Target, a bacterial MaoC-like domain-containing protein: MKVVEVAGLADYVGKELGTSDWFQIDQERINAFADATLDHQFIHVDPEQARSTPFGTTIAHGYLTLSLLPYLQASIDDFLMPKGMKMAMNYGFDKLRFMAPVKEGKRIRARATLLETTEKREGQWLLKFAFTVDIEGEDKPALAAEWLLMYFV

Starting minibinder, 70 residues: GLTVKQAAELVLSLMRQLAESSFDEDSDYFEAAKQLAAILRRAVEESGGEDRELALRVLKAYDELRERLQ

Predicted complex (target, then binder):
Amino acid sequence: MKVVEVAGLADYVGKELGTSDWFQIDQERINAFADATLDHQFIHVDPEQARSTPFGTTIAHGYLTLSLLPYLQASIDDFLMPKGMKMAMNYGFDKLRFMAPVKEGKRIRARATLLETTEKREGQWLLKFAFTVDIEGEDKPALAAEWLLMYFV
Amino acid sequence: GLTVKQAAELVLSLMRQLAESSFDEDSDYFEAAKQLAAILRRAVEESGGEDRELALRVLKAYDELRERLQ
């Protein structure tokens, strides 16, 4: 992570902050997510039937890919941390689009750009990040999101 | 091969996922739903009974969603 004075956060608006490490989504992880969310639709958990669909394989739940954002973000070396930060909170999303399925066995990575920074109250900084989740070897990302993080300094 | 019930179920699932996000009609999820809808349209022509009725209901929902997204 890159430590930045709050007064300097605006200098990073519009700048790409980097990419995460690649992460493989395999059937075991998909099955665990299906168990956790009670979503056992055949497209996620039945490889034989999934072969007959336009996807040709099982696919990860879109929400599985989304739920990995905090993990992926943690491996972005230049991701911003305000100096003196005491806490960061997931504040939600302004936009979210699911664009392409993550087929079983594919690797994904997150890419981040700072879009906005706002001091909502003294010491409470709302940062909006554009995130895409790339799929290795594919032009279309798995998802695009505007992720809101509230930093307390 | 997919049964009519499986194709119908998947179309409804894909539509739900698209409705839960800022829909992009260029998404691969939408393209998959379109291909499955074509299977359901053939089933309407070639099947009777419960399969035909199910295909018609799902196609009606799919066509309505597609119309709202244009």

The binder meets the site with two helices and their connecting loop. Helix 1 runs past target Phe42, Ile43, Phe55 and Tyr63. The loop follows the target strand containing Leu96 and Phe98, and helix 2 covers target Pro54 and Met99 through Pro101, near Lys140. Nothing here is measured: all structures and outcomes are computed predictions.

## Design 1

Q: Which direction does predicted binding move with Y29H?

A: Downward, so the starting binder remains the parent sequence. In helix 2, Tyr29 lies against target Phe98, Met99, Ala100 and Pro101. Histidine loses Met99, and binder Ser21 loses its contact with target Phe98. A smaller, more polar ring probably suits this nonpolar patch less well.

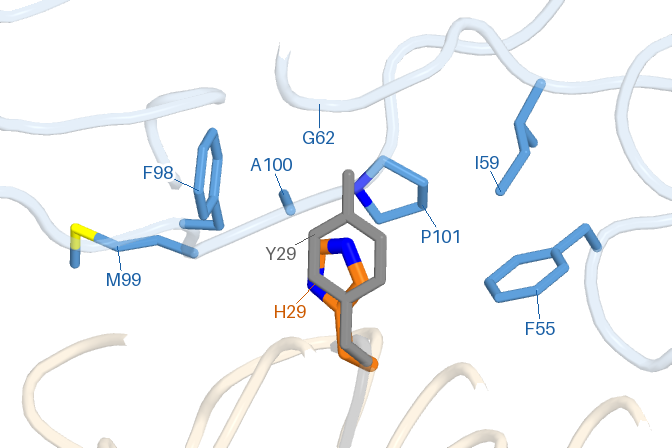
Y29H near target Phe98, Met99, Ala100 and Pro101, with the old side chain gray, the new one orange and target residues blue. The close-ups each come from a single predicted structure, whose polar contacts are dashed; the discussion ignores those that don't recur across predictions.

## Design 2

Q: Is S22D predicted to be deleterious to binding?

A: No; it is highly advantageous in the model, and joins the parent sequence. Loop residue Ser22 makes a backbone-to-backbone hydrogen bond with target Leu96. Aspartate keeps it, adds a side-chain bond to the same backbone, and rests against target Lys95 and Leu96. Binder Tyr29 also gains a bond to the backbone of target Ala100. The extra bonding, with a negative charge near lysine, plausibly anchors the loop.

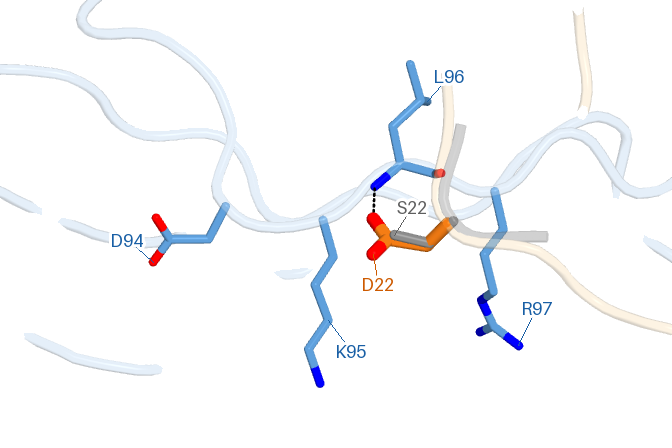
S22D beside target Asp94, Lys95, Leu96 and Arg97.

## Design 3

Q: In which direction do Q17L and Q35E together push modelled binding?

A: Upward, and both swaps are carried forward. In helix 1, Leu17 keeps glutamine's contact with target Phe98 and adds Tyr63. Position 35, in helix 2, touches target Pro54 either way, and binder Ser27 gains contact with target Met99. Leucine may suit its aromatic neighbours better than an amide does, but this design alone cannot divide the credit.

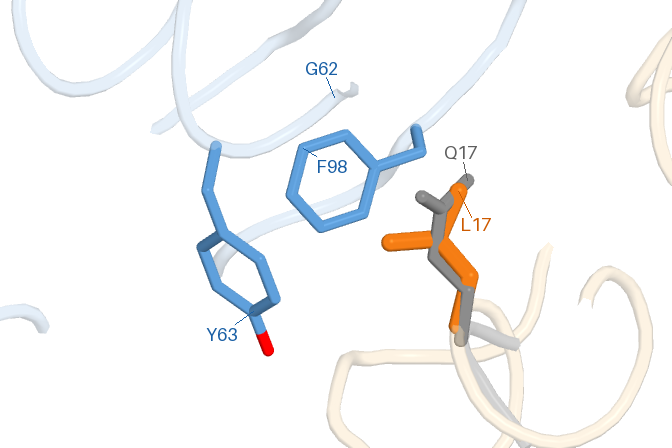
Q17L beside target Gly62, Tyr63 and Phe98.

## Design 4

Q: Is D22A expected to be affinity-enhancing or affinity-reducing?

A: Expected to be strongly reducing, so Asp22 stays. Alanine retains the backbone pairing with target Leu96 but gives up the side-chain hydrogen bond and the packing against Lys95 and Leu96. It touches target Arg97, against which binder Asp24 no longer packs. Backbone pairing alone appears insufficient.

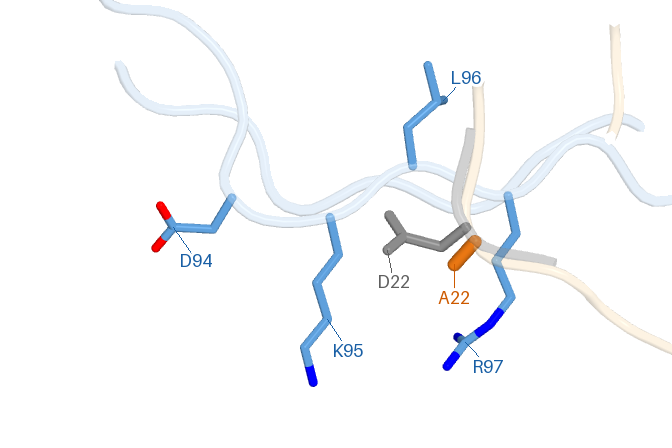
D22A with target Lys95, Leu96 and Arg97.

## Design 5

Q: Which direction does computed binding move with D28G?

A: Sharply downward, and the swap is dropped. At the start of helix 2, Asp28 forms a salt bridge with target Lys140 and sits against Ala100 and Pro101. Glycine keeps only the backbone hydrogen bond to target Met99. Lost charge pairing and packing probably matter, and glycine may also loosen the helix.

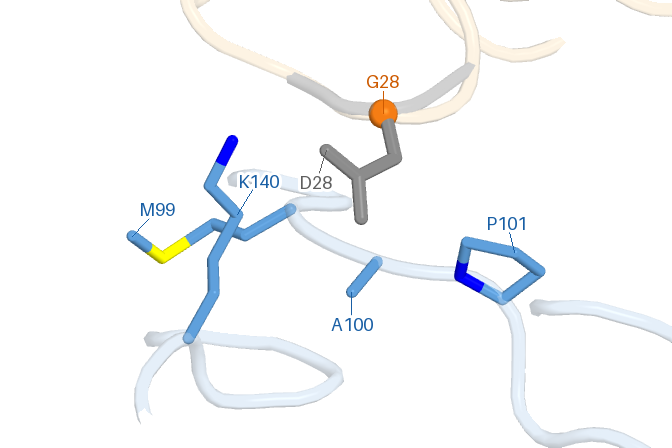
D28G with target Met99, Ala100, Pro101 and Lys140.

## Design 6

Q: Is L18M deleterious to predicted binding?

A: Yes, severely, so Leu18 stays. This helix 1 leucine only grazes target Phe98, and methionine makes no lasting target contact. Binder Ser27 loses a hydrogen bond to the Phe98 backbone, while binder Gly1 and Gln6 gain contacts with target Gln49. Direct contacts hardly explain so large an effect; leucine may support the loop's shape.

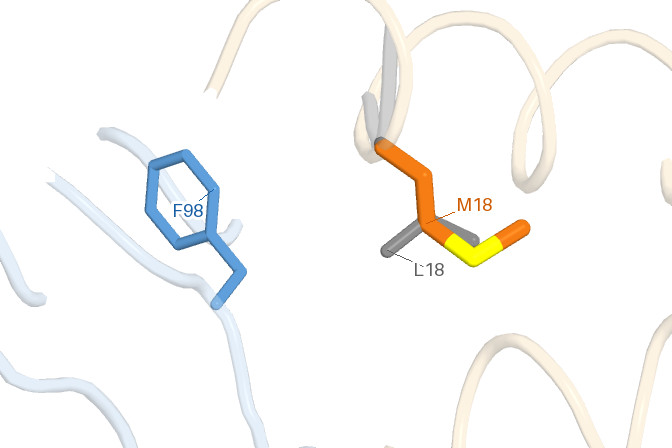
L18M near target Phe98.

## Design 7

Q: In which direction do D28S and L36Y push predicted binding?

A: Far downward, and neither is kept. Ser28 replaces the salt bridge to target Lys140 with a hydrogen bond and loses Pro101. In helix 2, Tyr36 still touches target Pro54 and adds a bond to the backbone of target Ser52, but binder Leu10 loses target Phe42, Ile43 and Thr53. The missing charge, the added bulk or both could be responsible.

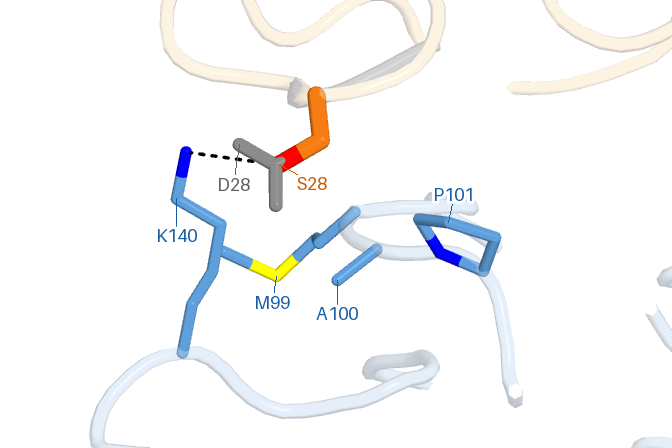
D28S near target Ala100, Pro101 and Lys140.

## Design 8

Q: Is L36V expected to enhance or reduce affinity?

A: Expected to do neither, and the parent sequence keeps Leu36. Both side chains touch target Pro54, so a smaller nonpolar residue seems sufficient here.

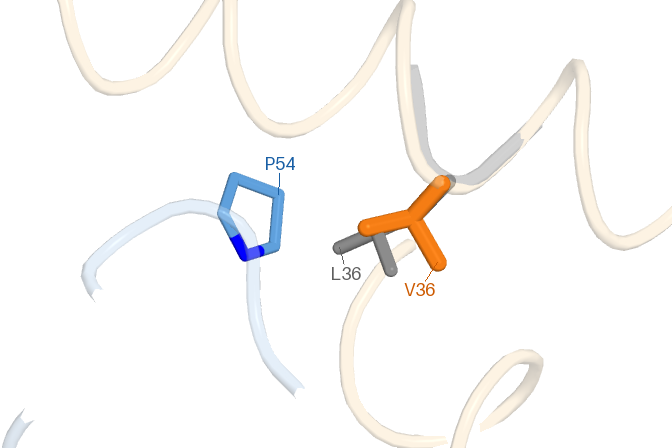
L36V beside target Pro54.

## Design 9

Q: Which direction does modelled binding move with E20A and F23R?

A: Steeply downward, and both are discarded. In helix 1, Ala20 cannot make glutamate's hydrogen bond to target Tyr63. In the loop, Phe23 has no persistent target contact, and arginine only brushes target Arg97. Binder Ser13 loses its bond to target Gln41, while binder Ser21 trades packing against target Leu96 and Phe98 for a bond to the Phe98 backbone. Neither swap can be blamed separately.

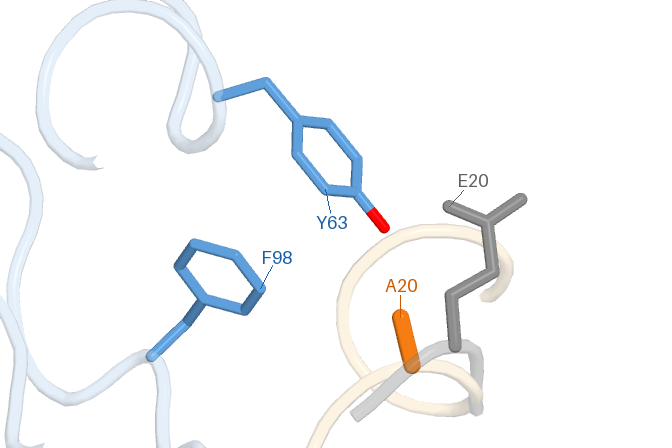
E20A with target Tyr63 and Phe98.

## Design 10

Q: Is L14E predicted to be deleterious to binding?

A: Yes, deleterious in the model, so Leu14 stays. Both residues reach from helix 1 to target Phe55. The likely cost is chemical: a carboxylate against a nonpolar ring gives up water without gaining a charged partner.

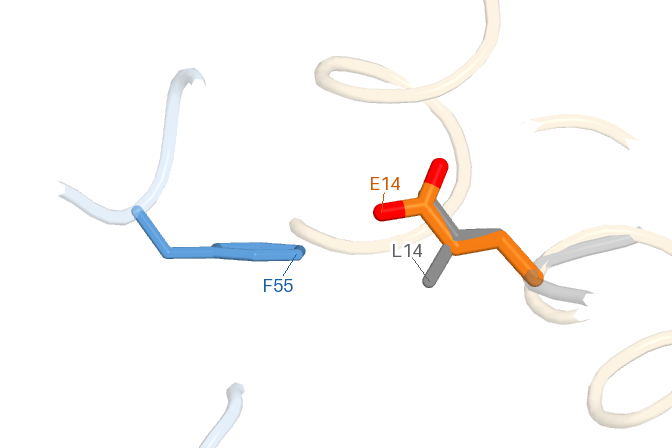
L14E beside target Phe55.

## Design 11

Q: In which direction does D22Y push computed binding?

A: Downward, leaving the parent sequence unchanged. Tyrosine keeps the backbone pairing with target Leu96 and the contact with Lys95, and adds Arg97. It loses the packing and side-chain hydrogen bond at Leu96, and its larger surface apparently cannot make up for them.

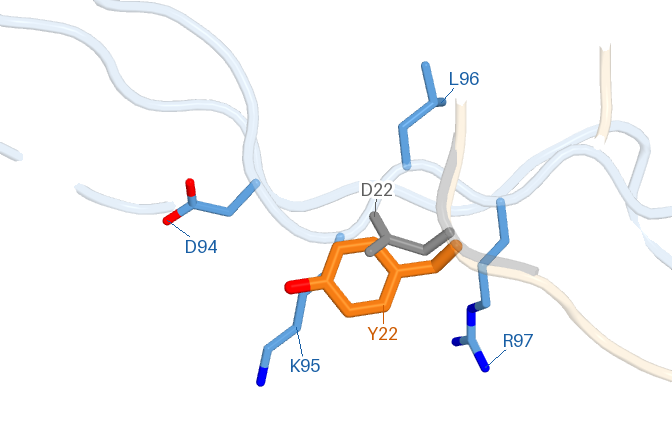
D22Y alongside target Lys95, Leu96 and Arg97.

## Design 12

Q: Is E35Q expected to be affinity-enhancing or affinity-reducing?

A: Expected to be neither, so Glu35 remains. Either residue touches target Pro54, and new contacts from binder Gly1, Leu2 and Gln6 to target Gln49 bring no evident benefit. Because this reverses one swap of Design 3, it points to Q17L as the source of that gain.

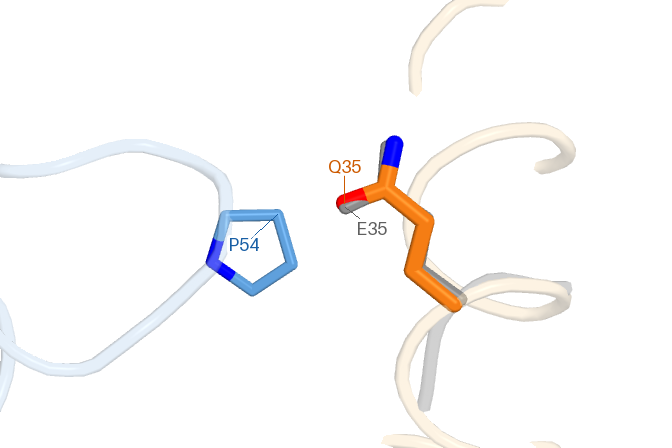
E35Q next to target Pro54.

## Design 13

Q: Which direction does predicted binding move with Y29F?

A: Nowhere; it stays roughly flat, and Tyr29 is retained. Phenylalanine keeps target Phe98 through Pro101 and adds Phe55, suggesting that the ring matters more than the hydroxyl. Binder Asp24 replaces binder Ser27 against target Met99, and binder Leu17 loses target Tyr63, so that particular contact may be dispensable.

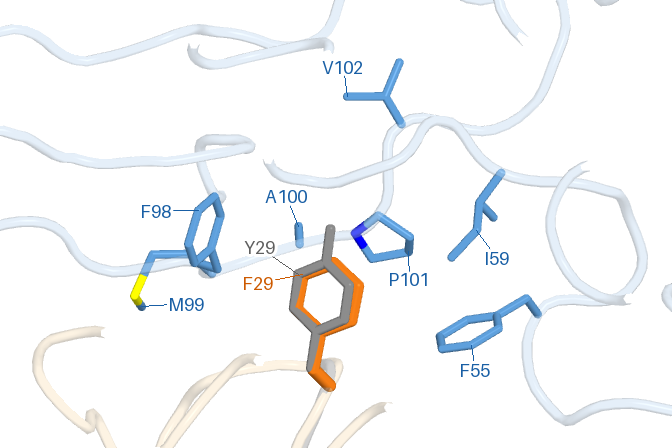
Y29F among target Phe55, Phe98, Met99 and Pro101.

## Design 14

Q: Are L18V and D26L together deleterious to modelled binding?

A: Yes, highly deleterious, and neither is adopted. Val18 loses leucine's light touch on target Phe98, while loop residue 26 keeps its backbone bond to target Lys140. Binder Ser21 loses target Leu96, and binder Ser27 loses its bond to the Phe98 backbone, as with L18M. This again suggests a supporting role for Leu18, though D26L may contribute.

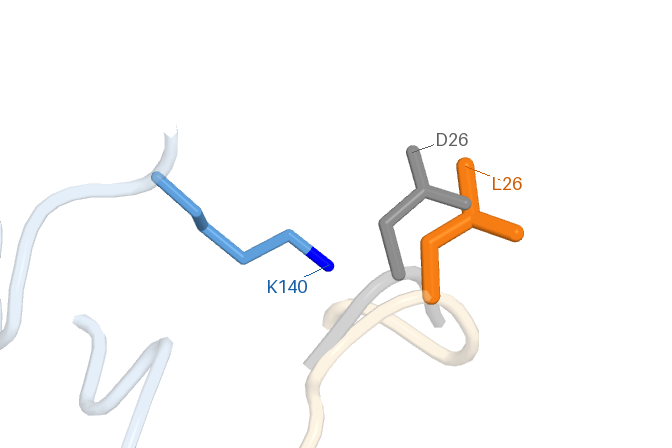
D26L near target Lys140.

## Design 15

Q: In which direction do G1L and L2I push predicted binding?

A: Nowhere much, so the parent sequence stands. At the binder's N-terminus, Leu1 loses glycine's backbone bond to target Ser52. Ile2 keeps target Thr53 but loses Phe42 and Ser52. These terminal contacts seem to contribute little.

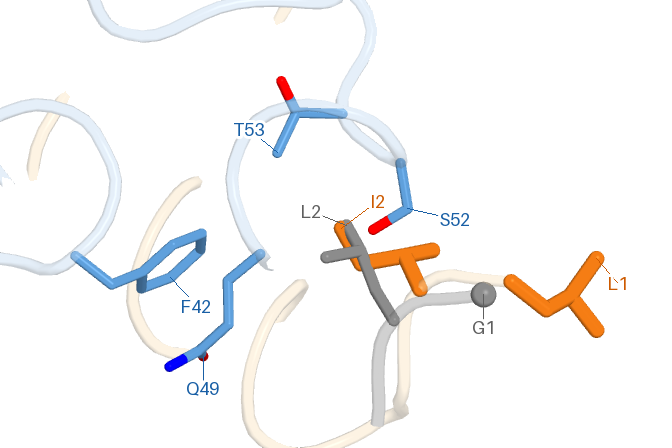
G1L and L2I near target Phe42, Gln49, Ser52 and Thr53.

## Design 16

Q: Are E20D and D28Y together expected to enhance or reduce affinity?

A: Expected to reduce it greatly, and both are dropped. Asp20 still bonds to target Tyr63. Tyr28 gains target Phe55 but loses Lys140, salt bridge included. Binder Leu17 and Ser27 lose target Tyr63 and Met99, respectively. All three replacements of Asp28 break the salt bridge, making it the likeliest cause, although E20D is untested alone.

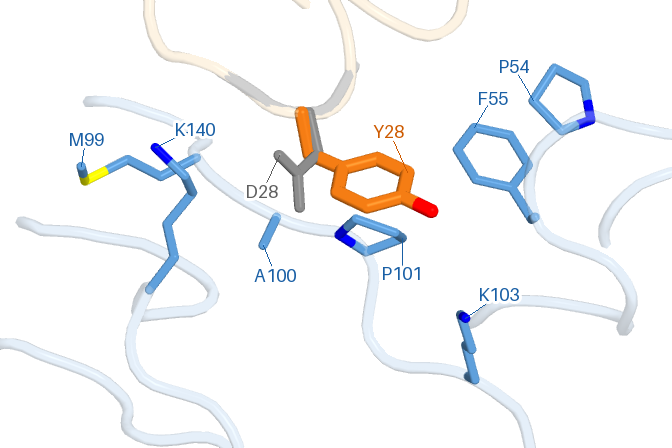
D28Y among target Phe55, Ala100, Pro101 and Lys140.

## Design 17

Q: Which direction does computed binding move with G1Q and Y29F?

A: It stays about level, and neither swap is kept. Gln1 preserves the bond to target Ser52, which uses the binder's backbone. Phe29 again keeps tyrosine's packing and adds target Phe55, consistent with a dispensable hydroxyl.

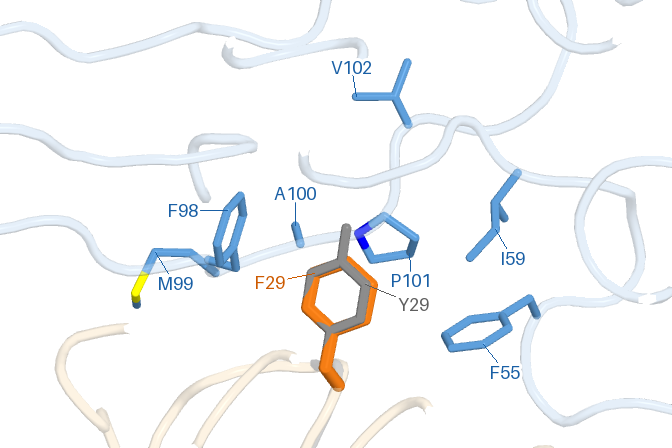
Y29F with target Phe55, Phe98, Ala100 and Pro101.

## The resulting binder

The best sequence overall is Design 3: GLTVKQAAELVLSLMRLLAESDFDEDSDYFEAAKELAAILRRAVEESGGEDRELALRVLKAYDELRERLQ

It carries Q17L, S22D and Q35E, has a confidently modelled interface, and is predicted to bind far better than the starting binder.

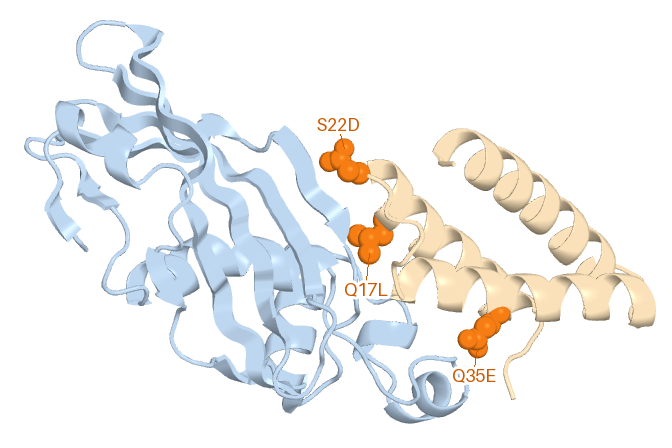
The final complex, with the target pale blue, the binder pale orange and the Q17L, S22D and Q35E side chains as orange spheres.

## What this target wants

The predictions favor two aspartates on the binder: Asp22, bonded to the backbone of target Leu96 beside Lys95, and Asp28, paired with target Lys140. They also favor nonpolar cover for the target's aromatic residues, with binder Leu14 on Phe55, binder Leu17 on Phe98, and tyrosine or phenylalanine at binder position 29 over Phe98 through Pro101. Binder Leu18 is best preserved despite its scant contact, as are Glu20 and Phe23, whose separate roles remain unresolved.

Binder positions 1, 2 and 35 tolerate the swaps tried, and 36 accepts valine. The predictions argue against a negative charge at 14, histidine at 29, methionine at 18, and giving up the aspartate at either 22 or 28.